# Mutating a minibinder against a MazG-like protein

The target was an NTP pyrophosphohydrolase MazG-like domain-containing protein from Lactobacillales.

Target sequence: MDDVINKVTIWSMNRGLCFASPQAQFLKVAEEVGELAQGIAKDKPDQIVDSFGDVLVTLIVLNQQLRMQRVIDKGIGDCLQIAYQEIKDRKGKMVNGVFVKEEDLNDE

Starting binder sequence: QSFPEMAAQVVKWIADIGRNNDDPEIRRLLAKVAKTYKRASKRYLRKLNNPDSDDDDEQSIAIRGLSAASRRRQKKQAKKNIVDAARLERLYSQ

The two are predicted to dock like this:
């Protein structure tokens, strides 16, 4: 995983994508999420696989741009690690196919 | 944020990735991008040193609008970037 993230990061630096606007890059992220949604809705496995990859690539580039502008200092791997540390011991249960945190469960 | 400031960040990223990675393919790619930024920084420095150029690209237009103080700061940073990128290129080409 880290090696692929590094290769995408270097690829982006080599093309100067890390200098581009985060606002424009966010639109590319949204486009790729839309392509993923389309693949799911139309049951197109190849499009789903490609769209998952494209969402990740566009997010890596967006992360670089925000770090270039010093909005954040955490790389995409660090952001994911932070998120995992928040969820790894989270208590709750599945309710209608959705994980619901214990603190959000109703008890009247 | 100027090109030399952004390139300095890229040079720092090249060093950070290489310090934490022994993969020969990653190091080869780092050497390539270090060379790219060394060359780009040299081109930018030439533009800073040639104020009479009438090139119409975005960098040349932005350079003509710089204050003397900003021009001096950017020259200093571009020179540092060239040295650092060249060092990283050599380091990761071994």
């Amino acid at each position: 995983m880290d090696d692929v993230i590094n290769k995408v990061t270097i690829w982006s630096m080599n093309r100067g994508l890390c200098f581009a606007s985060p606002q424009a890059q966010f639109l590319k992220v949204a486009e790729e999420v839309g392509e993923l949604a389309q693949g799911i809705a139309k049951d197109k496995p190849d499009q789903i696989v490609d769209s998952f990859g494209d969402v990740l690539v566009t997010l890596i580039v967006l992360n670089q741009q925000l770090r270039m502008q010093r909005v954040i200092d955490k790389g995409i791997g660090d952001c994911l690690q932070i998120a995992y540390q928040e969820i790894k011991d989270r208590k709750g249960k599945m309710v209608n196919g959705v994980f619901v945190k214990e603190e959000d469960l109703n008890d009247e | 944020q100027s090109f030399p400031e952004m390139a300095a960040q890229v040079v720092k990223w090249i060093a950070d990735i290489g310090r934490n990675n022994d993969d020969p393919e990653i190091r080869r790619l780092l050497a390539k991008v270090a060379k790219t930024y060394k060359r780009a920084s040299k081109r930018y420095l030439r533009k800073l040193n040639n104020p009479d150029s009438d090139d119409d690209d975005e960098q040349s237009i932005a350079i003509r609008g710089l204050s003397a103080a900003s021009r001096r700061r950017q020259k200093k940073q571009a020179k540092k970037n060239i040295v650092d990128a060249a060092r990283l290129e050599r380091l990761y080409s071994q």

All the structures and binding effects described here were predicted by computation, and none was measured.

## 1. Met6Phe + Gln9Ile + Val10Met + Tyr37Val

The first mutant changed four binder residues. On helix 1, Met6 lay against the target's Phe19 and Met68, Gln9 against its Met68, and Val10 against its Met13 and Phe19. From helix 2, Tyr37 also touched target Met13 and Phe19 and hydrogen-bonded to that methionine's backbone.

This mutant scored below the starting design, which remained the running best. It could not be placed reliably on the target. Reshaping so many side chains around one hydrophobic patch probably spoiled the fit, though no single mutation could be blamed.

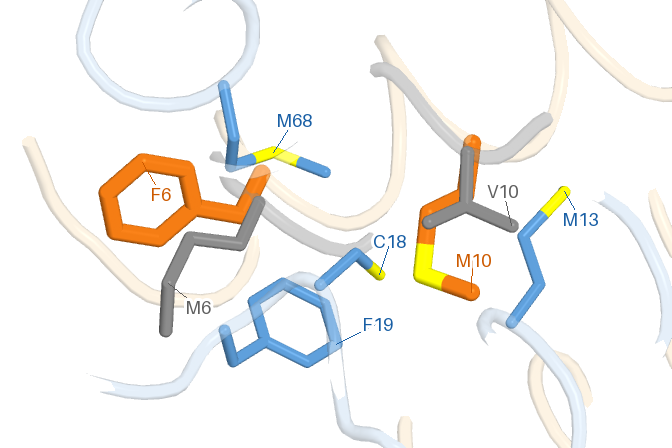
Val10Met and Met6Phe near target Met13, Phe19 and Met68, with old side chains in gray, new ones in orange and target residues in blue. Here and below, any dashes link polar atoms that lie close in one sampled model; the discussion ignores those that don't recur across predictions.

## 2. Ile14Tyr

Ile14, further along the binder's helix 1, only grazed the target's Met13. With tyrosine there, the design scored below the running best and had no dependable binding geometry. Since the isoleucine had little target contact to lose, the larger ring may have crowded the interface or disturbed the binder's own packing.

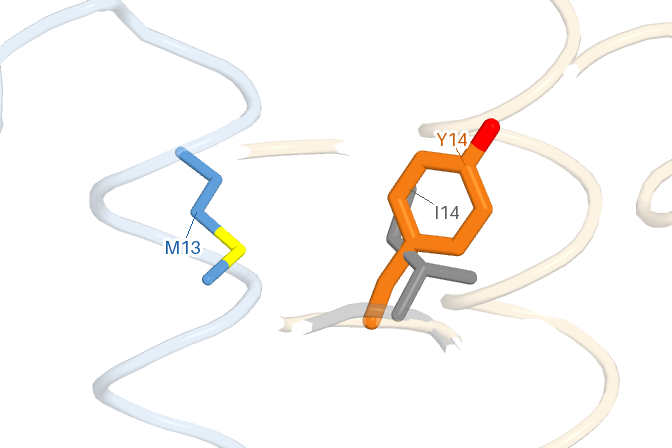
Ile14Tyr beside the target's Met13.

## 3. Ile26Asn

Over on binder helix 2, Ile26 rested against the target's Lys7. The asparagine mutant scored below the running best, and its position on the target was uncertain. Lysine has a long hydrocarbon stem beneath its charge, and isoleucine was probably a better partner for that stem than a polar amide.

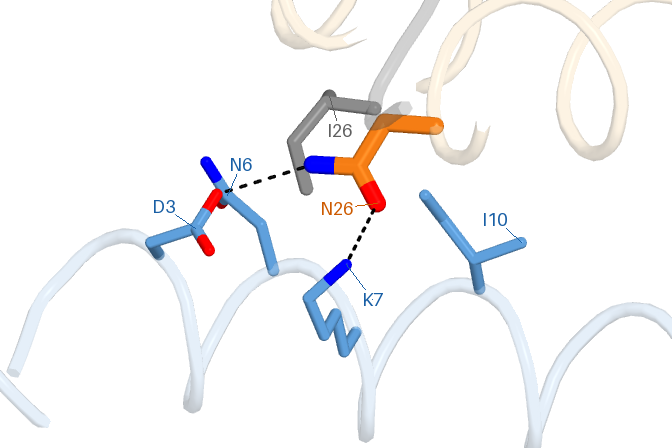
Ile26Asn among target Asp3, Asn6, Lys7 and Ile10.

## 4. Gln9Val + Val33Trp

The binder's Gln9 leaned on target Met68, while Val33 sat among target Ile10, Met13 and Asn14. Together, these mutations scored below the running best, and no convincing complex emerged. Tryptophan may have been too large for the space that valine occupied, although the change at position 9 could also have contributed.

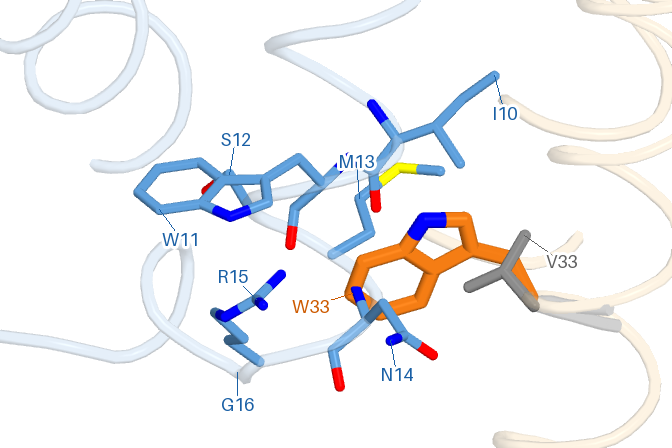
Val33Trp laid onto the earlier design's pose, near target Ile10, Met13 and Asn14.

## 5. Asn21Ser + Leu29Glu

Asn21, in the loop between the binder's first two helices, made a hydrogen bond to the target's Asp3. Leu29, on helix 2, touched target Ile10. This pair scored far above the running best and took its place.

The mutated positions kept their partners: Ser21 bonded to target Asp3, and Glu29 lay on target Ile10. Elsewhere, binder Asp23 gained a salt bridge to target Lys7, and binder Trp13 lost contact with target Cys18. Perhaps the shorter serine let the loop settle differently, while the extra negative charge suited the nearby lysine. The two effects were not separated.

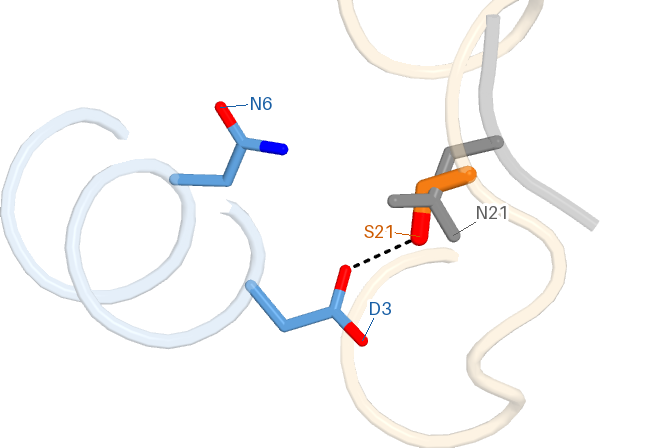
Asn21Ser with the target's Asp3 and Asn6.

## 6. Met6Lys

Back on helix 1, the binder's Met6 covered target Phe19 and Met68. Lysine here scored above the running best and was carried forward. It touched the same two residues, presumably using its hydrocarbon stem and leaving its charged tip in water. The contacts alone did not explain the gain.

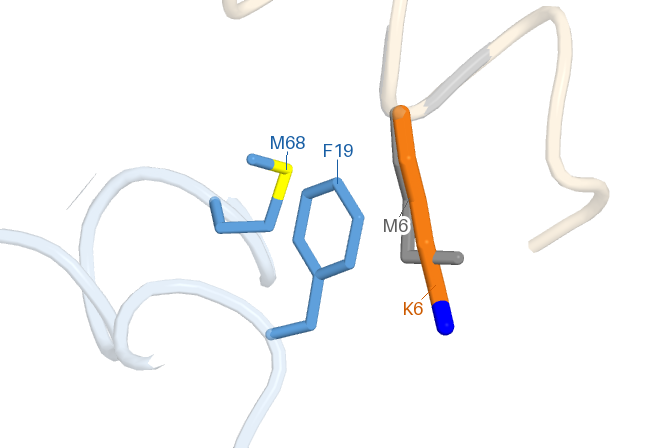
Met6Lys against target Phe19 and Met68.

## 7. Glu25Tyr + Glu29Asp

Next came two acidic residues on binder helix 2. Glu25 lay along the target's Lys7 and formed a salt bridge with it, and Glu29 touched target Ile10. The double mutant scored below the running best.

Asp29 still reached target Ile10, but Tyr25 found no lasting partner, and binder Asp23 lost its salt bridge too. Leaving target Lys7 without either acidic partner was the likely cost.

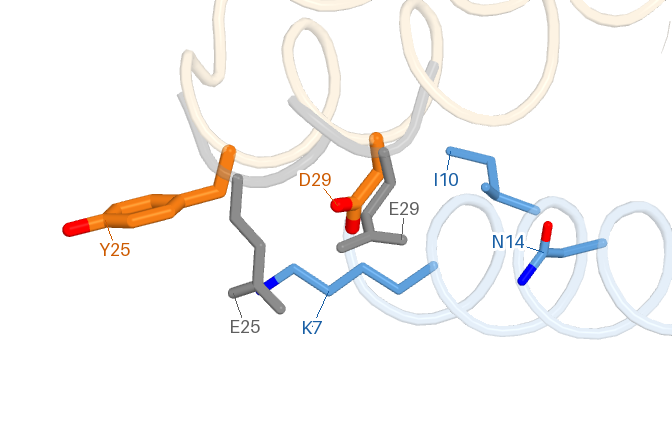
Glu29Asp and Glu25Tyr near target Lys7, Ile10 and Asn14.

## 8. Val10Ser + Leu30Gln

The binder's Val10 nestled against target Met13 and Phe19, and Leu30 against target Ile10. Making both polar gave a mutant that scored far below the running best, with no reliable placement on the target. Polar groups give up water when they are buried, and these hydrophobic surfaces probably offered no hydrogen bonds in return.

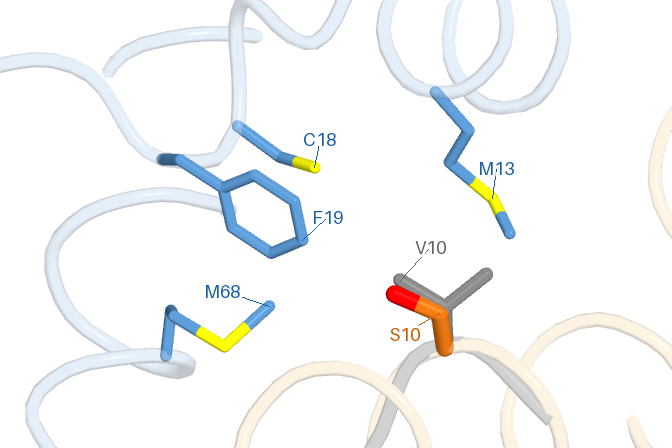
Val10Ser with target Met13, Cys18, Phe19 and Met68.

## 9. Val10Asn + Glu29Pro

This mutant again changed binder Val10, the neighbor of target Met13 and Phe19, now together with Glu29, which rested on target Ile10. It scored far below the running best, and the complex was poorly defined. Either mutation offered a plausible cause: asparagine brought an amide to a hydrophobic patch, and proline, lacking a backbone hydrogen-bond donor, could have distorted helix 2.

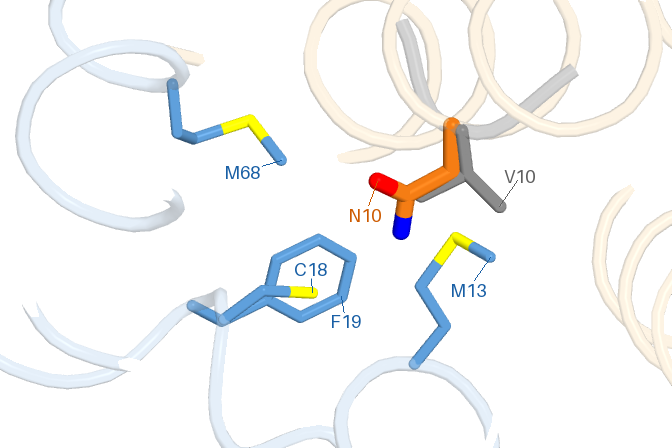
Val10Asn near the target's Met13, Cys18, Phe19 and Met68.

## 10. Val33Ser + Thr36Ile + Lys80Ile + Arg87Lys

On binder helix 2, Val33 touched target Ile10, Met13 and Asn14, while Thr36 only brushed that asparagine. Lys80 and Arg87, on helix 4, had no consistent contact with the target. The combination scored above the running best, and all four mutations were kept.

Ser33 traded valine's packing for a hydrogen bond to target Asn14, and Ile36 settled against the same residue. Positions 80 and 87 stayed out of the interface. Closer engagement of the asparagine seemed the likeliest explanation, though no mutation was tested alone.

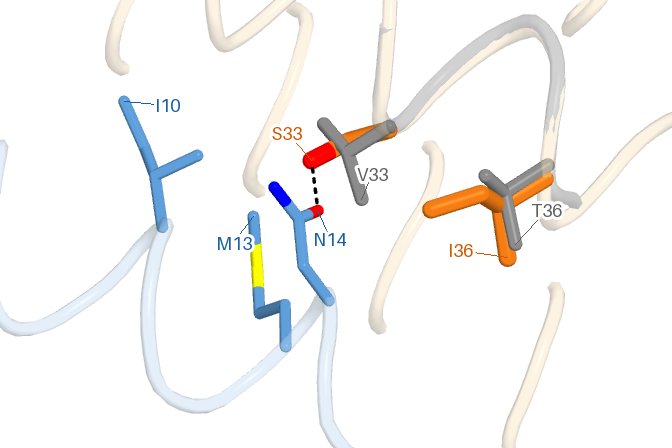
Val33Ser and Thr36Ile beside target Ile10, Met13 and Asn14.

## 11. Lys6Ala + Asp23Gln

Binder Lys6 spanned target Phe19 and Met68. In the loop, Asp23 had mixed surroundings, forming a salt bridge with target Lys7 while sitting near the like charge of target Asp3. Replacing both left the design scoring below the running best.

Gln23 touched and hydrogen-bonded to target Asp3, but the salt bridge was gone, and Ala6 reached only target Phe19. Those losses apparently outweighed any relief from repulsion.

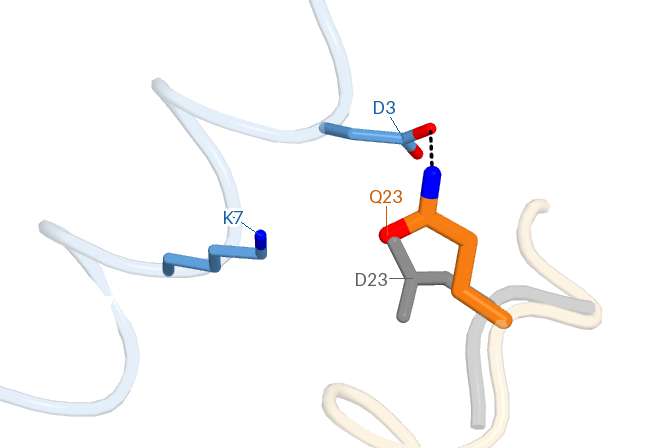
Asp23Gln with target Asp3 and Lys7.

## 12. Lys6Met

Here binder Lys6, still lying on target Phe19 and Met68, went back to the original methionine. The mutant scored about level with the running best, so lysine stayed. Methionine made the same contacts, suggesting that either long, flexible side chain could serve. Why lysine's earlier advantage did not recur in this background was unclear.

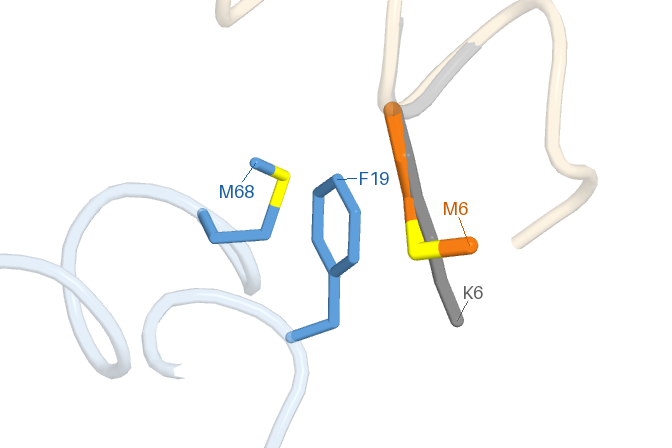
Lys6Met beside the target's Phe19 and Met68.

## 13. Val10Lys

This time the binder's Val10, seated on target Met13 and Phe19, was changed by itself. Lysine scored far below the running best and yielded no trustworthy model of the complex. Unlike position 6, this site probably left a charged tip no route to water. Together with the earlier methionine, serine and asparagine mutants, the result pointed to a need for a compact hydrophobic residue.

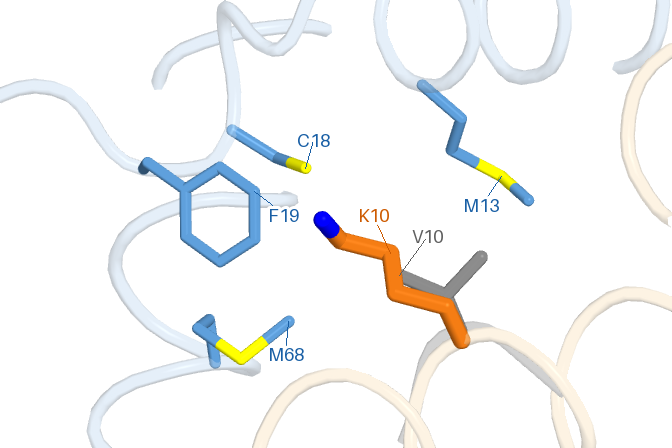
Val10Lys among target Met13, Cys18, Phe19 and Met68.

## 14. Lys6Met + Glu29Lys + Ser33Ala + Ser41Asn

Before these mutations, binder Lys6 touched target Phe19 and Met68, Glu29 touched target Ile10, and Ser33 bonded to target Asn14. Ser41 had no regular target partner. The resulting design scored far below the running best.

Met6 kept both contacts, Asn41 made none, and Ala33 lost the hydrogen bond. Lys29 lay against target Lys7 as well as Ile10. Three other links disappeared: binder Ile17 to target Ile10, Ser21 to target Asp3, and Asp23 to target Lys7. Since Lys6Met alone had been neutral, suspicion fell on the charge reversal beside the target's lysine and on the missing serine hydroxyl.

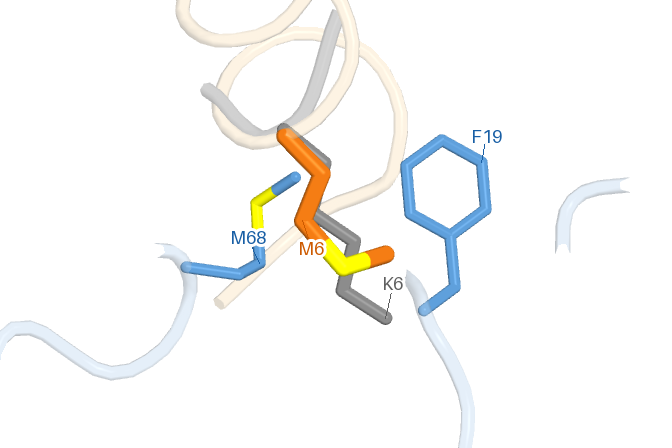
Lys6Met in this mutant, with target Phe19 and Met68.

## 15. Trp13Ser

Trp13, on binder helix 1, stretched across the target's Met13, Cys18, Gln64, Arg67 and Met68. The serine mutant scored below the running best.

Ser13 reached only target Met13. Binder Gln1 and Lys6 also lost their hold on target Met68, although Gln9 gained a hydrogen bond to its backbone. That bond presumably could not replace the broad surface of the indole ring.

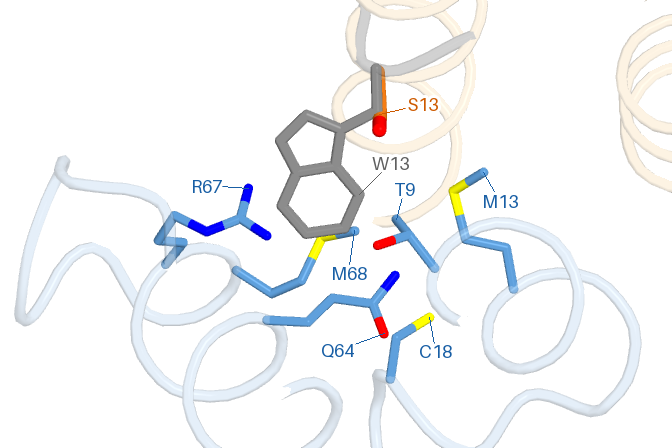
Trp13Ser with target Met13, Cys18, Gln64, Arg67 and Met68.

## 16. Ser33Ala + Ile36Thr + Tyr44His + Ala62Met

The binder's Ser33 and Ile36 both engaged target Asn14, by hydrogen bonding and packing respectively. Tyr44 on helix 2 and Ala62 on helix 3 made no sustained target contact. This set scored below the running best.

Ala33 and Thr36 merely skimmed the target, and His44 and Met62 stayed clear of it. Binder Phe3 gained a contact with target Phe19, but the looser grip on target Asn14 probably mattered more, in keeping with mutant 10.

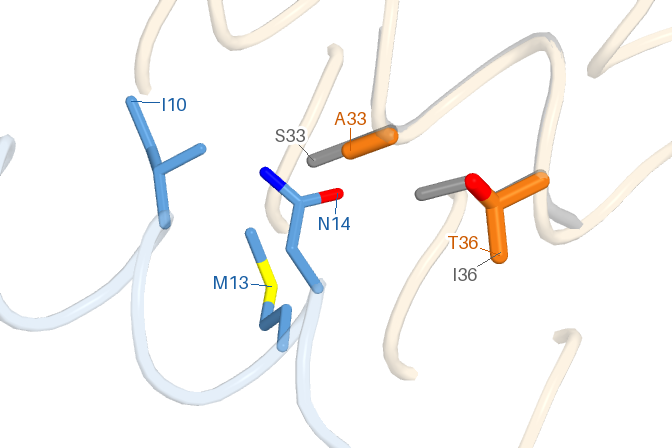
Ser33Ala and Ile36Thr near target Ile10, Met13 and Asn14.

## 17. Asp23Asn + Glu25Phe + Glu29Arg + Ile36Trp

Binder Asp23 and Glu25 both formed salt bridges with target Lys7, while Glu29 rested on target Ile10 and Ile36 on target Asn14. With all four replaced, the design scored far below the running best.

Asn23 bonded to target Asp3 and Arg29 still touched target Ile10, but Phe25 and Trp36 found no stable partners. Binder Ile26 exchanged target Asp3 for Asn6, Ser21 lost its hydrogen bond, and Tyr37 lost its packing against target Met13. Removing three acids and adding a positive charge near the target's lysine probably did much of the damage.

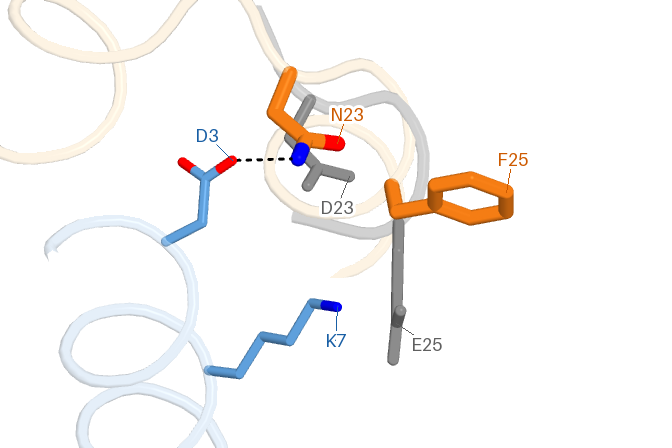
Asp23Asn and Glu25Phe with target Asp3 and Lys7.

## 18. Gln1Met + Ile26Lys

Gln1, at the binder's amino terminus, hydrogen-bonded to the backbone of target Met68, and Ile26 lay against target Asp3 and Lys7. The pair of mutations scored far below the running best.

Met1 touched target Met68, while Lys26 formed a salt bridge with target Asp3 and reached target Ile10. However, binder Ser21 lost its hydrogen bond, and Glu25 and Glu29 lost their packing contacts. The new salt bridge may have come at the expense of the arrangement around it.

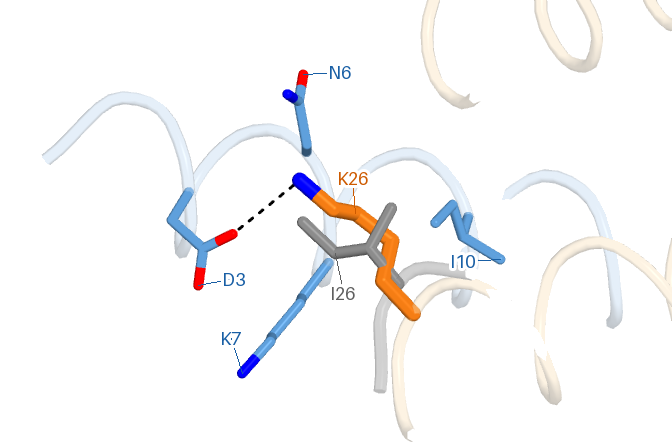
Ile26Lys among the target's Asp3, Asn6, Lys7 and Ile10.

## The overall best and what the predictions favored

The best design was mutant 10, which scored far above the start and had a confidently predicted interface. It carried Met6Lys + Asn21Ser + Leu29Glu + Val33Ser + Thr36Ile + Lys80Ile + Arg87Lys.

Final binder sequence: QSFPEKAAQVVKWIADIGRNSDDPEIRRELAKSAKIYKRASKRYLRKLNNPDSDDDDEQSIAIRGLSAASRRRQKKQAKINIVDAAKLERLYSQ

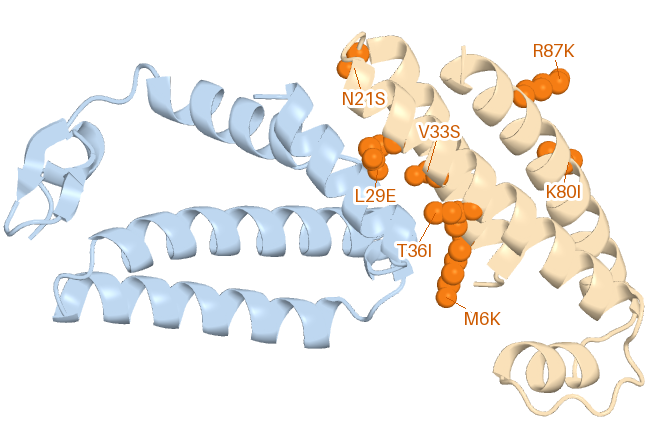
The final complex, with the target in pale blue, the binder in pale orange and side chains that differ from the start as orange spheres.

So what did this target want? Over its Met13, Phe19 and Met68, the predictions favored hydrophobic cover: a compact valine at binder position 10, a broad tryptophan at 13, and a long lysine or methionine at 6. Binder Gln1, Gln9 and Tyr37 completed that surface, though none was changed alone.

Around target Asp3, Lys7 and Ile10, they favored serine at binder position 21 and acids at 23, 25 and 29, alongside hydrophobic residues at 26 and 30. At target Asn14, they favored a small hydrogen-bonding serine at binder position 33 paired with isoleucine at 36. Most of these preferences rested on combined mutations.

The changes to avoid, by the same predictions, were polar or charged residues at binder positions 10 and 26, a small residue at 13, bulky rings at 14 and probably at 25, 33 and 36, proline or positive charge at 29, and the loss of the salt bridges to the target's Lys7.